Scientist: What surface does this antibody Fv cover on its target, a DUF1330 domain-containing protein?

The target sequence is: MSSLYELKYDELLAEFDRYVIEHPEFVSQVPDGALIVLVDNNDPEFSRHSLDISRRYHLHDDTPDRPVVYVDVGELAPARSRLIRPRVVSAPIQLAHV

The starting antibody is: VH: QVQLQESGPGLVAPSQSLSITCTVSGFSLTSYGVNWVRQPPGKGLEWLGMINSKGSTAYNSALKSRLSISKDNSKSQVFLKMNSLHTDDTARYYCARFAYWLFDYWGQGTTVTVSS VL: DIVLTQSPASLSASVGETVTITCRASGNIYGLVAWYQQKQGKSPQLLVYYTDELADGVPSRFSGSGSGTQYSLKINSLQPDDFGSYYCQHLAFPYTFGGGTKLEIK

In silico complex, binder last:
């Protein structure tokens, strides 16, 4: 699998997790125990890949009646840095080995 | 060996309630979910709702206010109740096993006629 | 909710012909479609799932295909036992069915 797809999925999962914290009612809209798969209707290849991986995972699931639910991520707000007052500093000797 | 069989009242008057029992064999209701589907005469299939192995339910949003699904694991029975019947609720009612995202085994269905 | 539109609504064909039934989804369903066969007076039976996988015991003259919003069921060399109705289903919650295609003997 391409690391590009993994990076996108990880980013979307983090955004989804933050959304659910702020909107706990969202999870009540899906059946209990459902496998939630993030999709992007503007990126069908990403979305197909996400569902393919989820289906393969489900074949080993000990819960055969787990339904699947798509969650379309919709539109993302523009990215903003969350850094506050970053500063250039002298690098410690130990960080120079990175 | 997986079997599902529906049993219902046949004829019911409008405004009354419908109760249908799905009796299953060859699998445990603690391991697999069951879906309810209906088919009006000469028409297509409509999903009504489901109950999962843990007893949680979900319903077709258009019918949710009138539907209740429950089960008795020890009797291998799933129950569908529909309130406030209309003649449009006349249909053949099916239960189907839910496994691996599929409705893989269906009962024979039971016909319910809603008529005065 | 995903709306599935089947076409044609009805179809007449002779034994030995090849027919194709289509199912169009109102949005991308990413291959999460199943096909059911319902013979007259009987319950539906699972025929094809995940677009193109045949259920156990289904003859290889049945095949499924498609992607995105467009899916098809193809029946090669029709047999007398193949006449009946065919339905597609969206496999993700909430569940919806196509309106059906009635396949009749010519």
């Amino acid at each position: 699998m391409s690391s590009l797809y993994e990076l996108k999925y990880d980013e979307l999962l983090a955004e989804f997790d933050r959304y659910v914290i702020e909107h706990p009612e969202f999870v009540s809209q899906v059946p209990d125990g459902a496998l939630i798969v993030l999709v992007d209707n503007n990126d069908p290849e990403f979305s197909r890949h996400s569902l393919d991986i989820s289906r393969r995972y489900h074949l080993h699931d000990d819960t055969p009646d787990r339904p699947v639910v798509y969650v379309d991520v919709g539109e993302l707000a523009p990215a903003r840095s969350r850094l506050i007052r970053p500063r250039v500093v002298s690098a410690p000797i130990q960080l120079a080995h990175v | 060996q997986v079997q599902l069989q529906e049993s219902g009242p046949g004829l019911v008057a409008p405004s009354q309630s419908l109760s249908i029992t799905c009796t299953v064999s060859g699998f445990s209701l603690t391991s697999y979910g069951v879906n309810w589907v209906r088919q009006p005469p000469g028409k297509g299939l409509e999903w009504l709702g489901m109950i999962n192995s843990k007893g949680s339910t979900a319903y077709n949003s258009a019918l949710k206010s009138r539907l209740s699904i429950s089960k008795d694991n020890s009797k291998s029975q799933v129950f569908l109740k529909m309130n406030s019947l209309h003649t449009d609720d006349t249909a053949r009612y099916y239960c189907a096993r839910f496994a691996y995202w599929l409705f893989d085994y269906w009962g024979q269905g039971t016909t319910v006629t809603v008529s005065s | 909710d995903i709306v599935l539109t089947q076409s044609p609504a009805s179809l007449s064909a002779s034994v030995g012909e090849t027919v194709t039934i289509t199912c169009r989804a109102s949005g991308n369903i990413y291959g999460l479609v199943a096909w059911y066969q319902q013979k007259q007076g009987k319950s539906p039976q699972l025929l094809v799932y995940y677009t193109d996988e045949l259920a156990d015991g289904v003859p290889s003259r049945f095949s499924g295909s498609g992607s995105g919003t467009q899916y098809s069921l193809k029946i090669n060399s029709l047999q007398p036992d193949d006449f009946g109705s065919y339905y597609c289903q969206h496999l993700a919650f909430p569940y919806t069915f196509g309106g059906g295609t009635k396949l009749e003997i010519k």

Colleague: It covers a helix bearing L51 and R55, strand residues including V68 and Y70, and loops around D32 and D65. Antibody residues carry HC or LC, for heavy or light chain, and unlabelled residues are the target's. Numbering is sequential along each chain. Every structure and effect on binding here comes from computation rather than experiment.

Scientist: What does LC Y to L at position 30 do?

Colleague: The tyrosine lies against V39, S47, R48, L51 and Y70 and hydrogen-bonds to N41. Predicted affinity is about unchanged, so the start remains the working design. Leucine keeps S47, L51 and Y70. Elsewhere, HC W101 gains L35 and L51, while LC H90 loses its hydrogen bond to Y70. Gains and losses may balance.

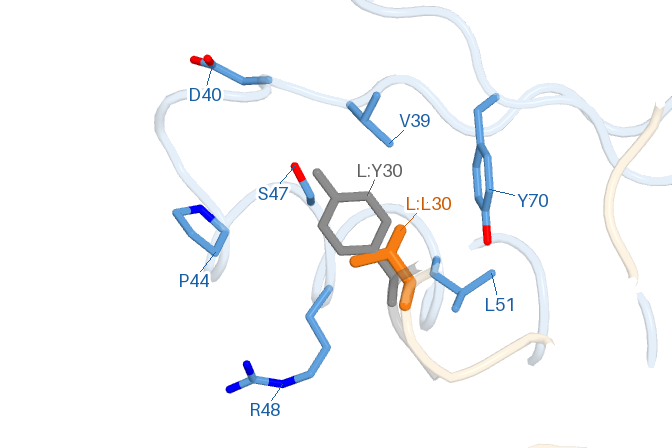
LC Y to L at position 30, old side chain gray and new orange, with target residues including S47, L51 and Y70 in blue. In every panel, a dashed line is a polar contact in that particular model; only those that persist from model to model count as bonds in the text.

Scientist: How about HC G to N at position 33, N to G at 52 and Y to R at 100, with LC L to A at 91?

Colleague: HC G33 and HC Y100 make backbone hydrogen bonds to D65 and P64, respectively. HC N52 grazes D32 and D65, and LC L91 grazes V68. This candidate is predicted to bind far worse. It has no reliable placement, and no single mutation can be blamed.

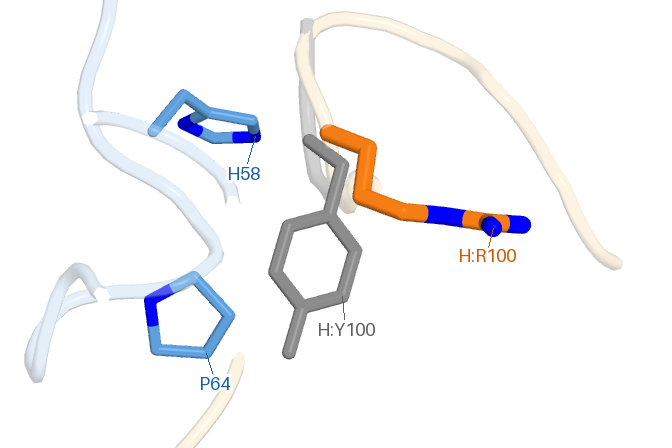
HC Y to R at position 100, with target H58 and P64.

Scientist: And HC Y to P at position 100 alone?

Colleague: The tyrosine rests on P64, and their backbones share a hydrogen bond. Predicted affinity decreases sharply. The bound arrangement is uncertain, but proline lacks an amide hydrogen and restricts the backbone, so it may disrupt that pairing.

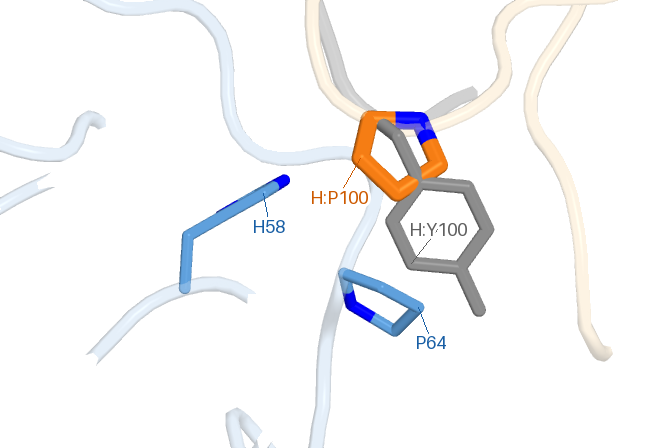
HC Y to P at position 100, beside target H58 and P64.

Scientist: What about HC G to S at position 33, N to G at 52 and F to I at 98, plus LC L to N at 32?

Colleague: HC G33 bonds to D65, HC N52 skims D32 and D65, HC F98 meets D65 and P67, and LC L32 contacts L51 and Y70. The set is expected to reduce affinity greatly. Lost nonpolar packing could contribute, though there is no dependable structure to check.

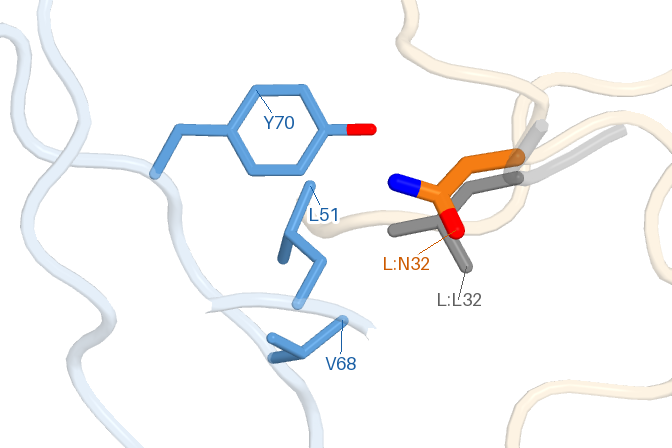
LC L to N at position 32, overlaid on the earlier design's pose, with target L51, V68 and Y70.

Scientist: Suppose the only mutation is HC F to K at position 98.

Colleague: The ring sits against D65 and P67. Lysine is predicted to destabilize the complex severely, leaving its geometry unresolved. Despite the nearby aspartate, burying a charge here may cost more than it returns.

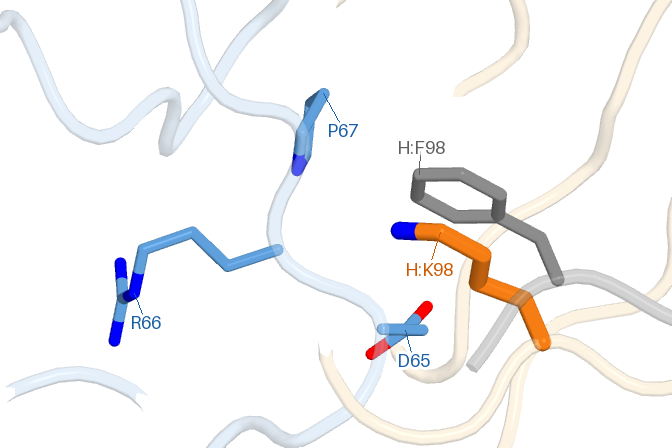
HC F to K at position 98, with target D65, R66 and P67.

Scientist: And HC F to M at position 98?

Colleague: Replacing that same ring against D65 and P67, methionine is predicted to bind about equally well. It keeps D65 and loses P67, while HC M50 picks up P31. A flexible nonpolar side chain apparently suffices. The working design is still the start.

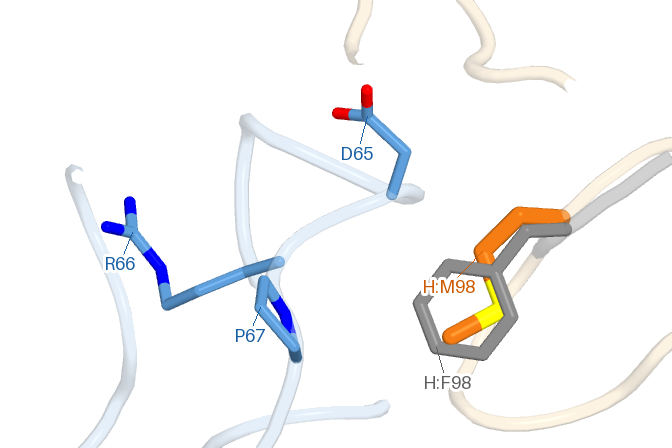
HC F to M at position 98, with target D65, R66 and P67.

Scientist: What happens with HC G to Y at position 33 and S to I at 56, plus LC Y to F at 50 and Y to I at 95?

Colleague: HC G33 and HC S56 hydrogen-bond to D65 and D32, respectively. LC Y50 leans on R55, and LC Y95 brushes P67. Predicted affinity decreases steeply, with no trustworthy binding mode. Tyrosine in place of glycine might crowd the D65 loop, but that mutation is not isolated.

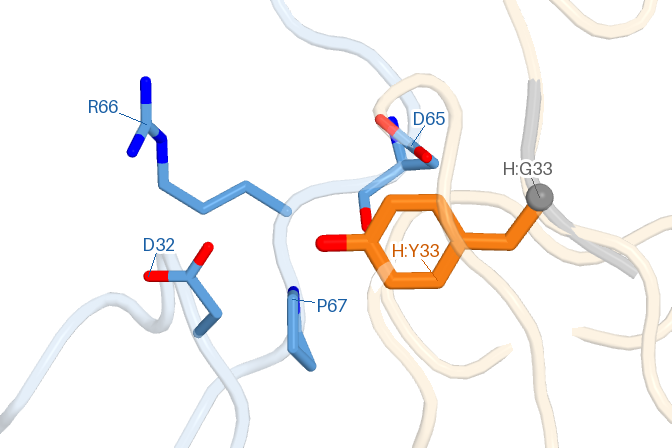
HC G to Y at position 33, overlaid on the earlier design's pose, with target D32, D65, R66 and P67.

Scientist: Take HC A to M at position 99, with LC N to W at 28, Y to W at 30 and A to F at 92.

Colleague: HC A99 only just reaches P64, as LC N28 does P44 and Y70. LC Y30 covers the patch around V39 and L51, and LC A92 fits against V68 and Y70. The candidate is predicted to bind much worse. Its contacts cannot be assigned, but every mutation adds bulk, so crowding is plausible.

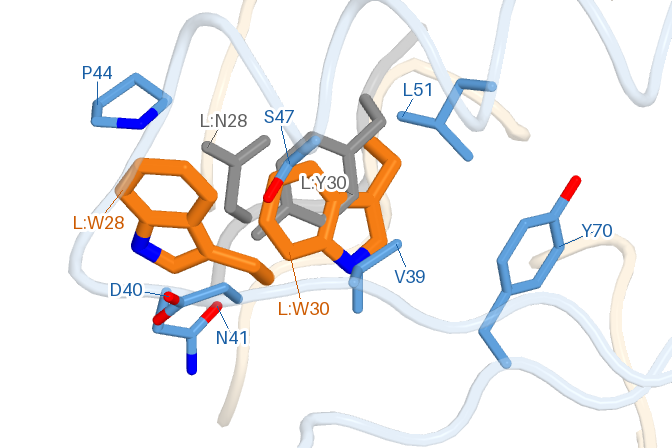
LC Y to W at position 30 and N to W at 28, with target residues including V39, P44, L51 and Y70.

Scientist: What does LC Y to P at position 50 do?

Colleague: The tyrosine lies against R55. This mutation is expected to enhance affinity, and the candidate becomes the working design. Proline still touches R55, and LC E53 now forms a salt bridge with that arginine. HC F98 gains R66, while HC W101 gains L35 but loses its hydrogen bond to H58. Proline may reposition its loop to favor the charge pair.

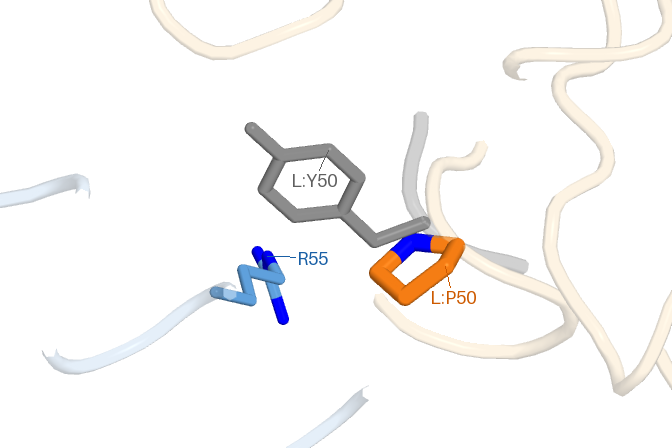
LC Y to P at position 50, beside target R55.

Scientist: From there, what about HC S to I at position 31 and Y to W at 100, with LC Y to F at 30 and L to G at 32?

Colleague: HC S31 grazes P64 and D65, and HC Y100 now contacts H58, L59 and P64. LC Y30 and LC L32 share L51 and Y70, the tyrosine also bonding to N41. Predicted affinity decreases. HC I31 reaches P64 and HC W100 keeps the backbone bond, but LC F30 loses N41 and S47, and LC G32 makes no lasting contact. Thinner cover over L51 and Y70 may outweigh the gains.

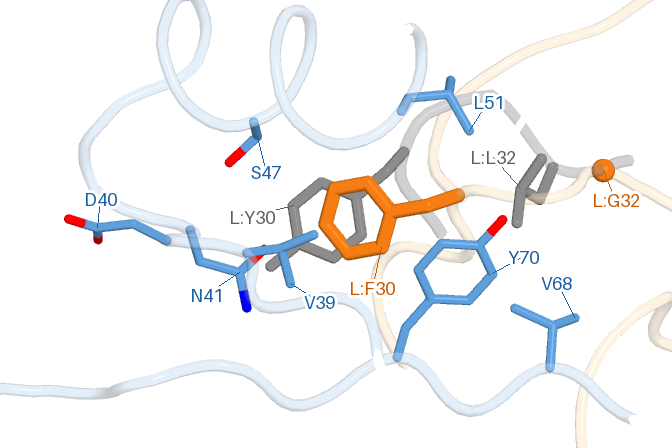
LC Y to F at position 30 and L to G at 32, with target residues including N41, L51 and Y70.

Scientist: And HC A to S at position 58?

Colleague: The alanine hardly reaches P31. Predicted affinity holds roughly steady, and the mutation is not kept. Serine is just as peripheral, so its hydroxyl probably adds little.

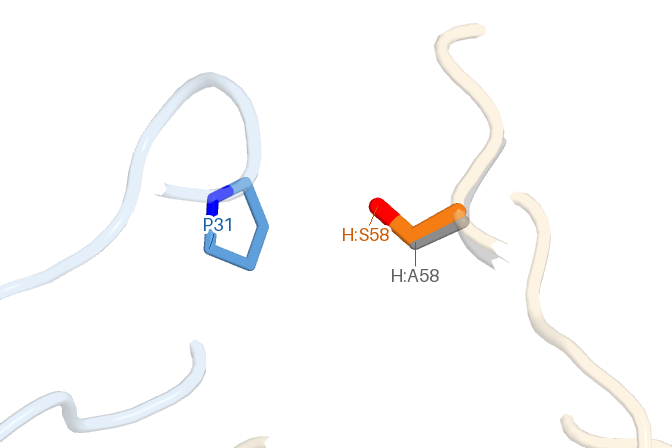
HC A to S at position 58, near target P31.

Scientist: How about HC S to Y at position 56 and A to F at 58, with LC L to F at 32 and F to I at 93?

Colleague: HC S56 bonds to D32, HC A58 skims P31, and LC L32 meets L51 and Y70. LC F93 contacts P31 and V69 and pairs backbones with V68. The combination is predicted to destabilize the complex. Yet HC Y56 and HC F58 reach G33, LC F32 adds V37, V39 and V68, and LC I93 keeps the backbone bond. The hydrogen bond to D32 disappears, LC I93 misses P31, and LC Y30 loses N41 and L51. The larger rings may displace useful interactions while making new ones.

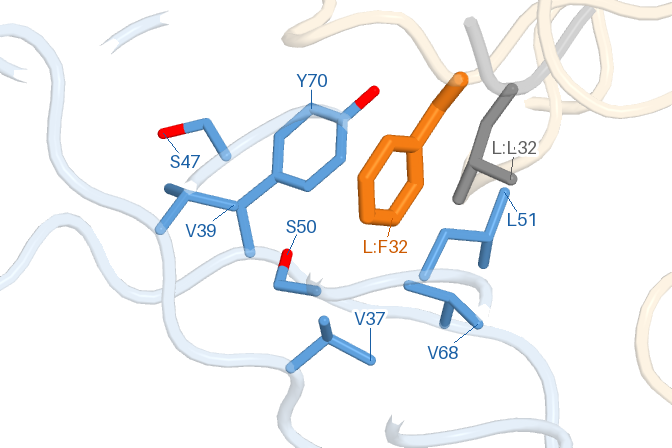
LC L to F at position 32, with target residues including V37, V39, L51 and Y70.

Scientist: What about LC P to R at position 50, E to I at 53, L to I at 91 and F to Y at 93?

Colleague: LC P50 touches R55, LC E53 forms the salt bridge, LC L91 brushes V68, and LC F93 engages P31, V68 and V69. This candidate is predicted to bind far worse, and no convincing complex emerges. Removing the acid while adding a positive charge near R55 is a possible cause.

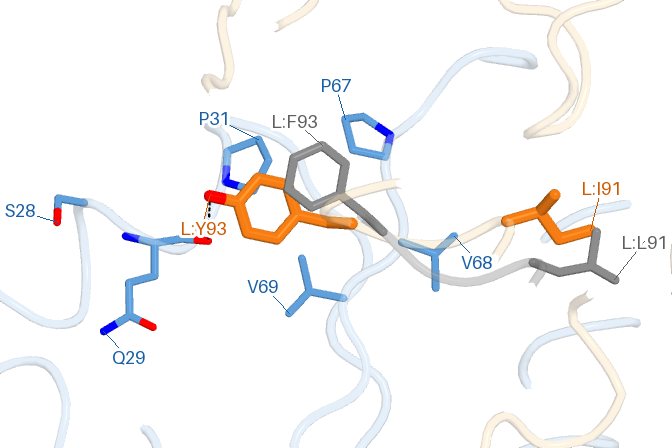
LC F to Y at position 93 and L to I at 91, with target residues including P31, V68 and V69.

Scientist: What does HC G to S at position 33 do by itself?

Colleague: Glycine makes a backbone hydrogen bond to D65. Predicted affinity is essentially the same, so the working design stands. Serine preserves the bond and rests against D65, while HC F98 loses R66 and LC L32 loses Y70. This suggests serine alone does not explain the earlier combination containing it.

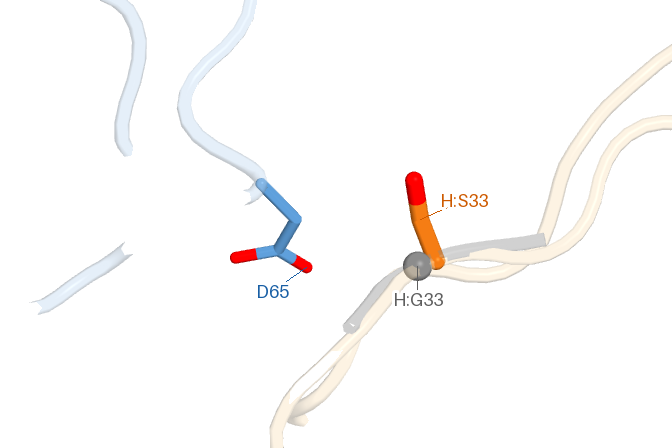
HC G to S at position 33, beside target D65.

Scientist: And LC Y to T at position 95?

Colleague: The tyrosine has only glancing contact with P67. The candidate is predicted to bind about as well and is not carried forward. Threonine has no persistent target contact, HC S56 lets go of D32, and HC F98 loses R66. Those interactions seem dispensable here.

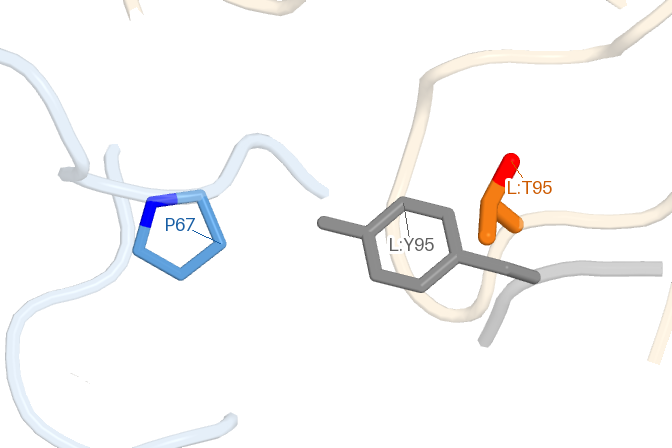
LC Y to T at position 95, near target P67.

Scientist: Consider HC Y to W at position 32, S to K at 53 and F to V at 98, with LC Y to F at 95.

Colleague: HC Y32 rests on P64, HC S53 hydrogen-bonds to D65, HC F98 spans D65 to P67, and LC Y95 skims P67. These mutations are expected to reduce affinity drastically. Without a credible placement, disturbance around D65 is only a guess.

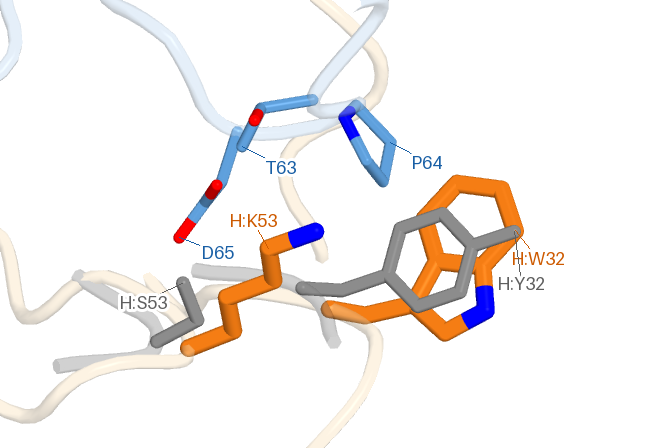
HC S to K at position 53 and Y to W at 32, with target T63, P64 and D65.

Scientist: What about HC S to G at position 31 and N to R at 52, with LC P to F at 50 and F to Y at 93?

Colleague: HC S31 grazes P64 and D65, and HC N52 now bonds to the D32 backbone. LC P50 touches R55, and LC F93 engages P31, V68 and V69. Predicted affinity increases, making this the working design.

HC R52 forms a salt bridge with D65 and hydrogen-bonds to T63 and the D65 backbone, although it lies near the positive R66. HC K54 gains a salt bridge with D62. LC F50 and LC Y93 retain their predecessors' contacts, and HC G31 stays marginal. HC S56 loses its bond to D32, and HC Y100 loses H58. Charge pairing with the acidic loop is a likely explanation, though no mutation can be credited alone.

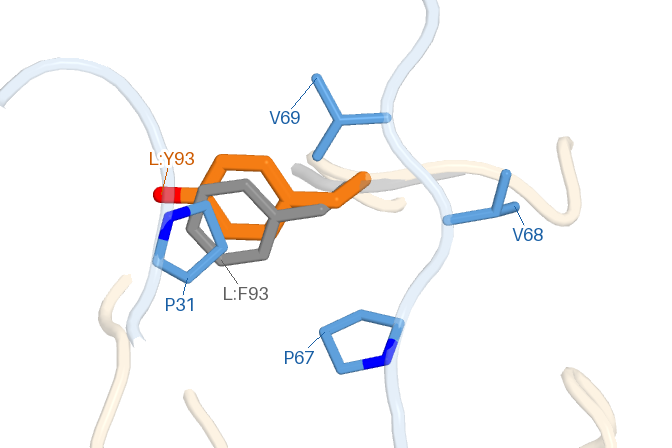
LC F to Y at position 93, with target P31, P67, V68 and V69.

Scientist: Which design comes out best overall?

Colleague: That one, which is predicted to bind far better than the start, with moderate confidence in its modelled interface. Relative to the start, it carries HC S to G at position 31 and N to R at 52, plus LC Y to F at 50 and F to Y at 93.

Its sequence is: VH: QVQLQESGPGLVAPSQSLSITCTVSGFSLTGYGVNWVRQPPGKGLEWLGMIRSKGSTAYNSALKSRLSISKDNSKSQVFLKMNSLHTDDTARYYCARFAYWLFDYWGQGTTVTVSS VL: DIVLTQSPASLSASVGETVTITCRASGNIYGLVAWYQQKQGKSPQLLVYFTDELADGVPSRFSGSGSGTQYSLKINSLQPDDFGSYYCQHLAYPYTFGGGTKLEIK

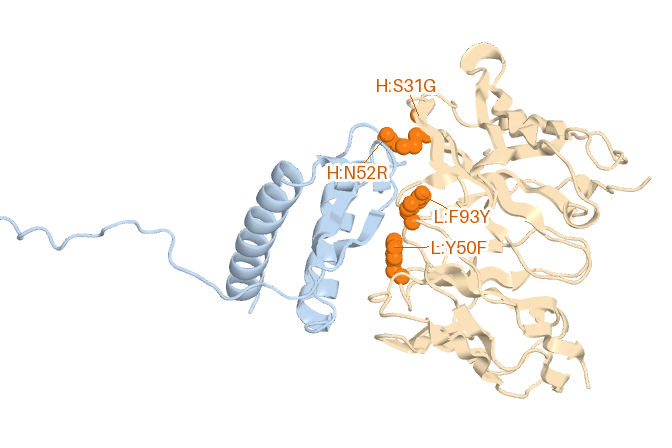
The whole final complex, with the target pale blue, the binder pale orange and side chains that differ from the start as orange spheres.

Scientist: So what does this target want from a binder?

Colleague: At the acidic loop, the predictions favor positive charges and hydrogen bonding: HC R52 and HC S53 at D65, and HC K54 at D62. They favor a small residue at HC 33, phenylalanine or methionine at HC 98, and an HC 100 backbone able to pair with P64. The large ring of HC W101 links the helix to V68, though no candidate tests replacing it.

Over L51 and Y70, they favor nonpolar cover, with tyrosine or leucine at LC 30 and leucine at LC 32. An aromatic at LC 93 meets P31 and V69 while its backbone pairs with V68. R55 suits the acidic LC E53 alongside proline or phenylalanine at LC 50.

The clearest things to avoid are lysine at HC 98 and proline at HC 100. More tentatively, since the evidence comes from combined mutations, the predictions disfavor stripping the side chain from LC 32, piling on large rings around Y70, and facing R55 with a positive charge in place of its acidic partner.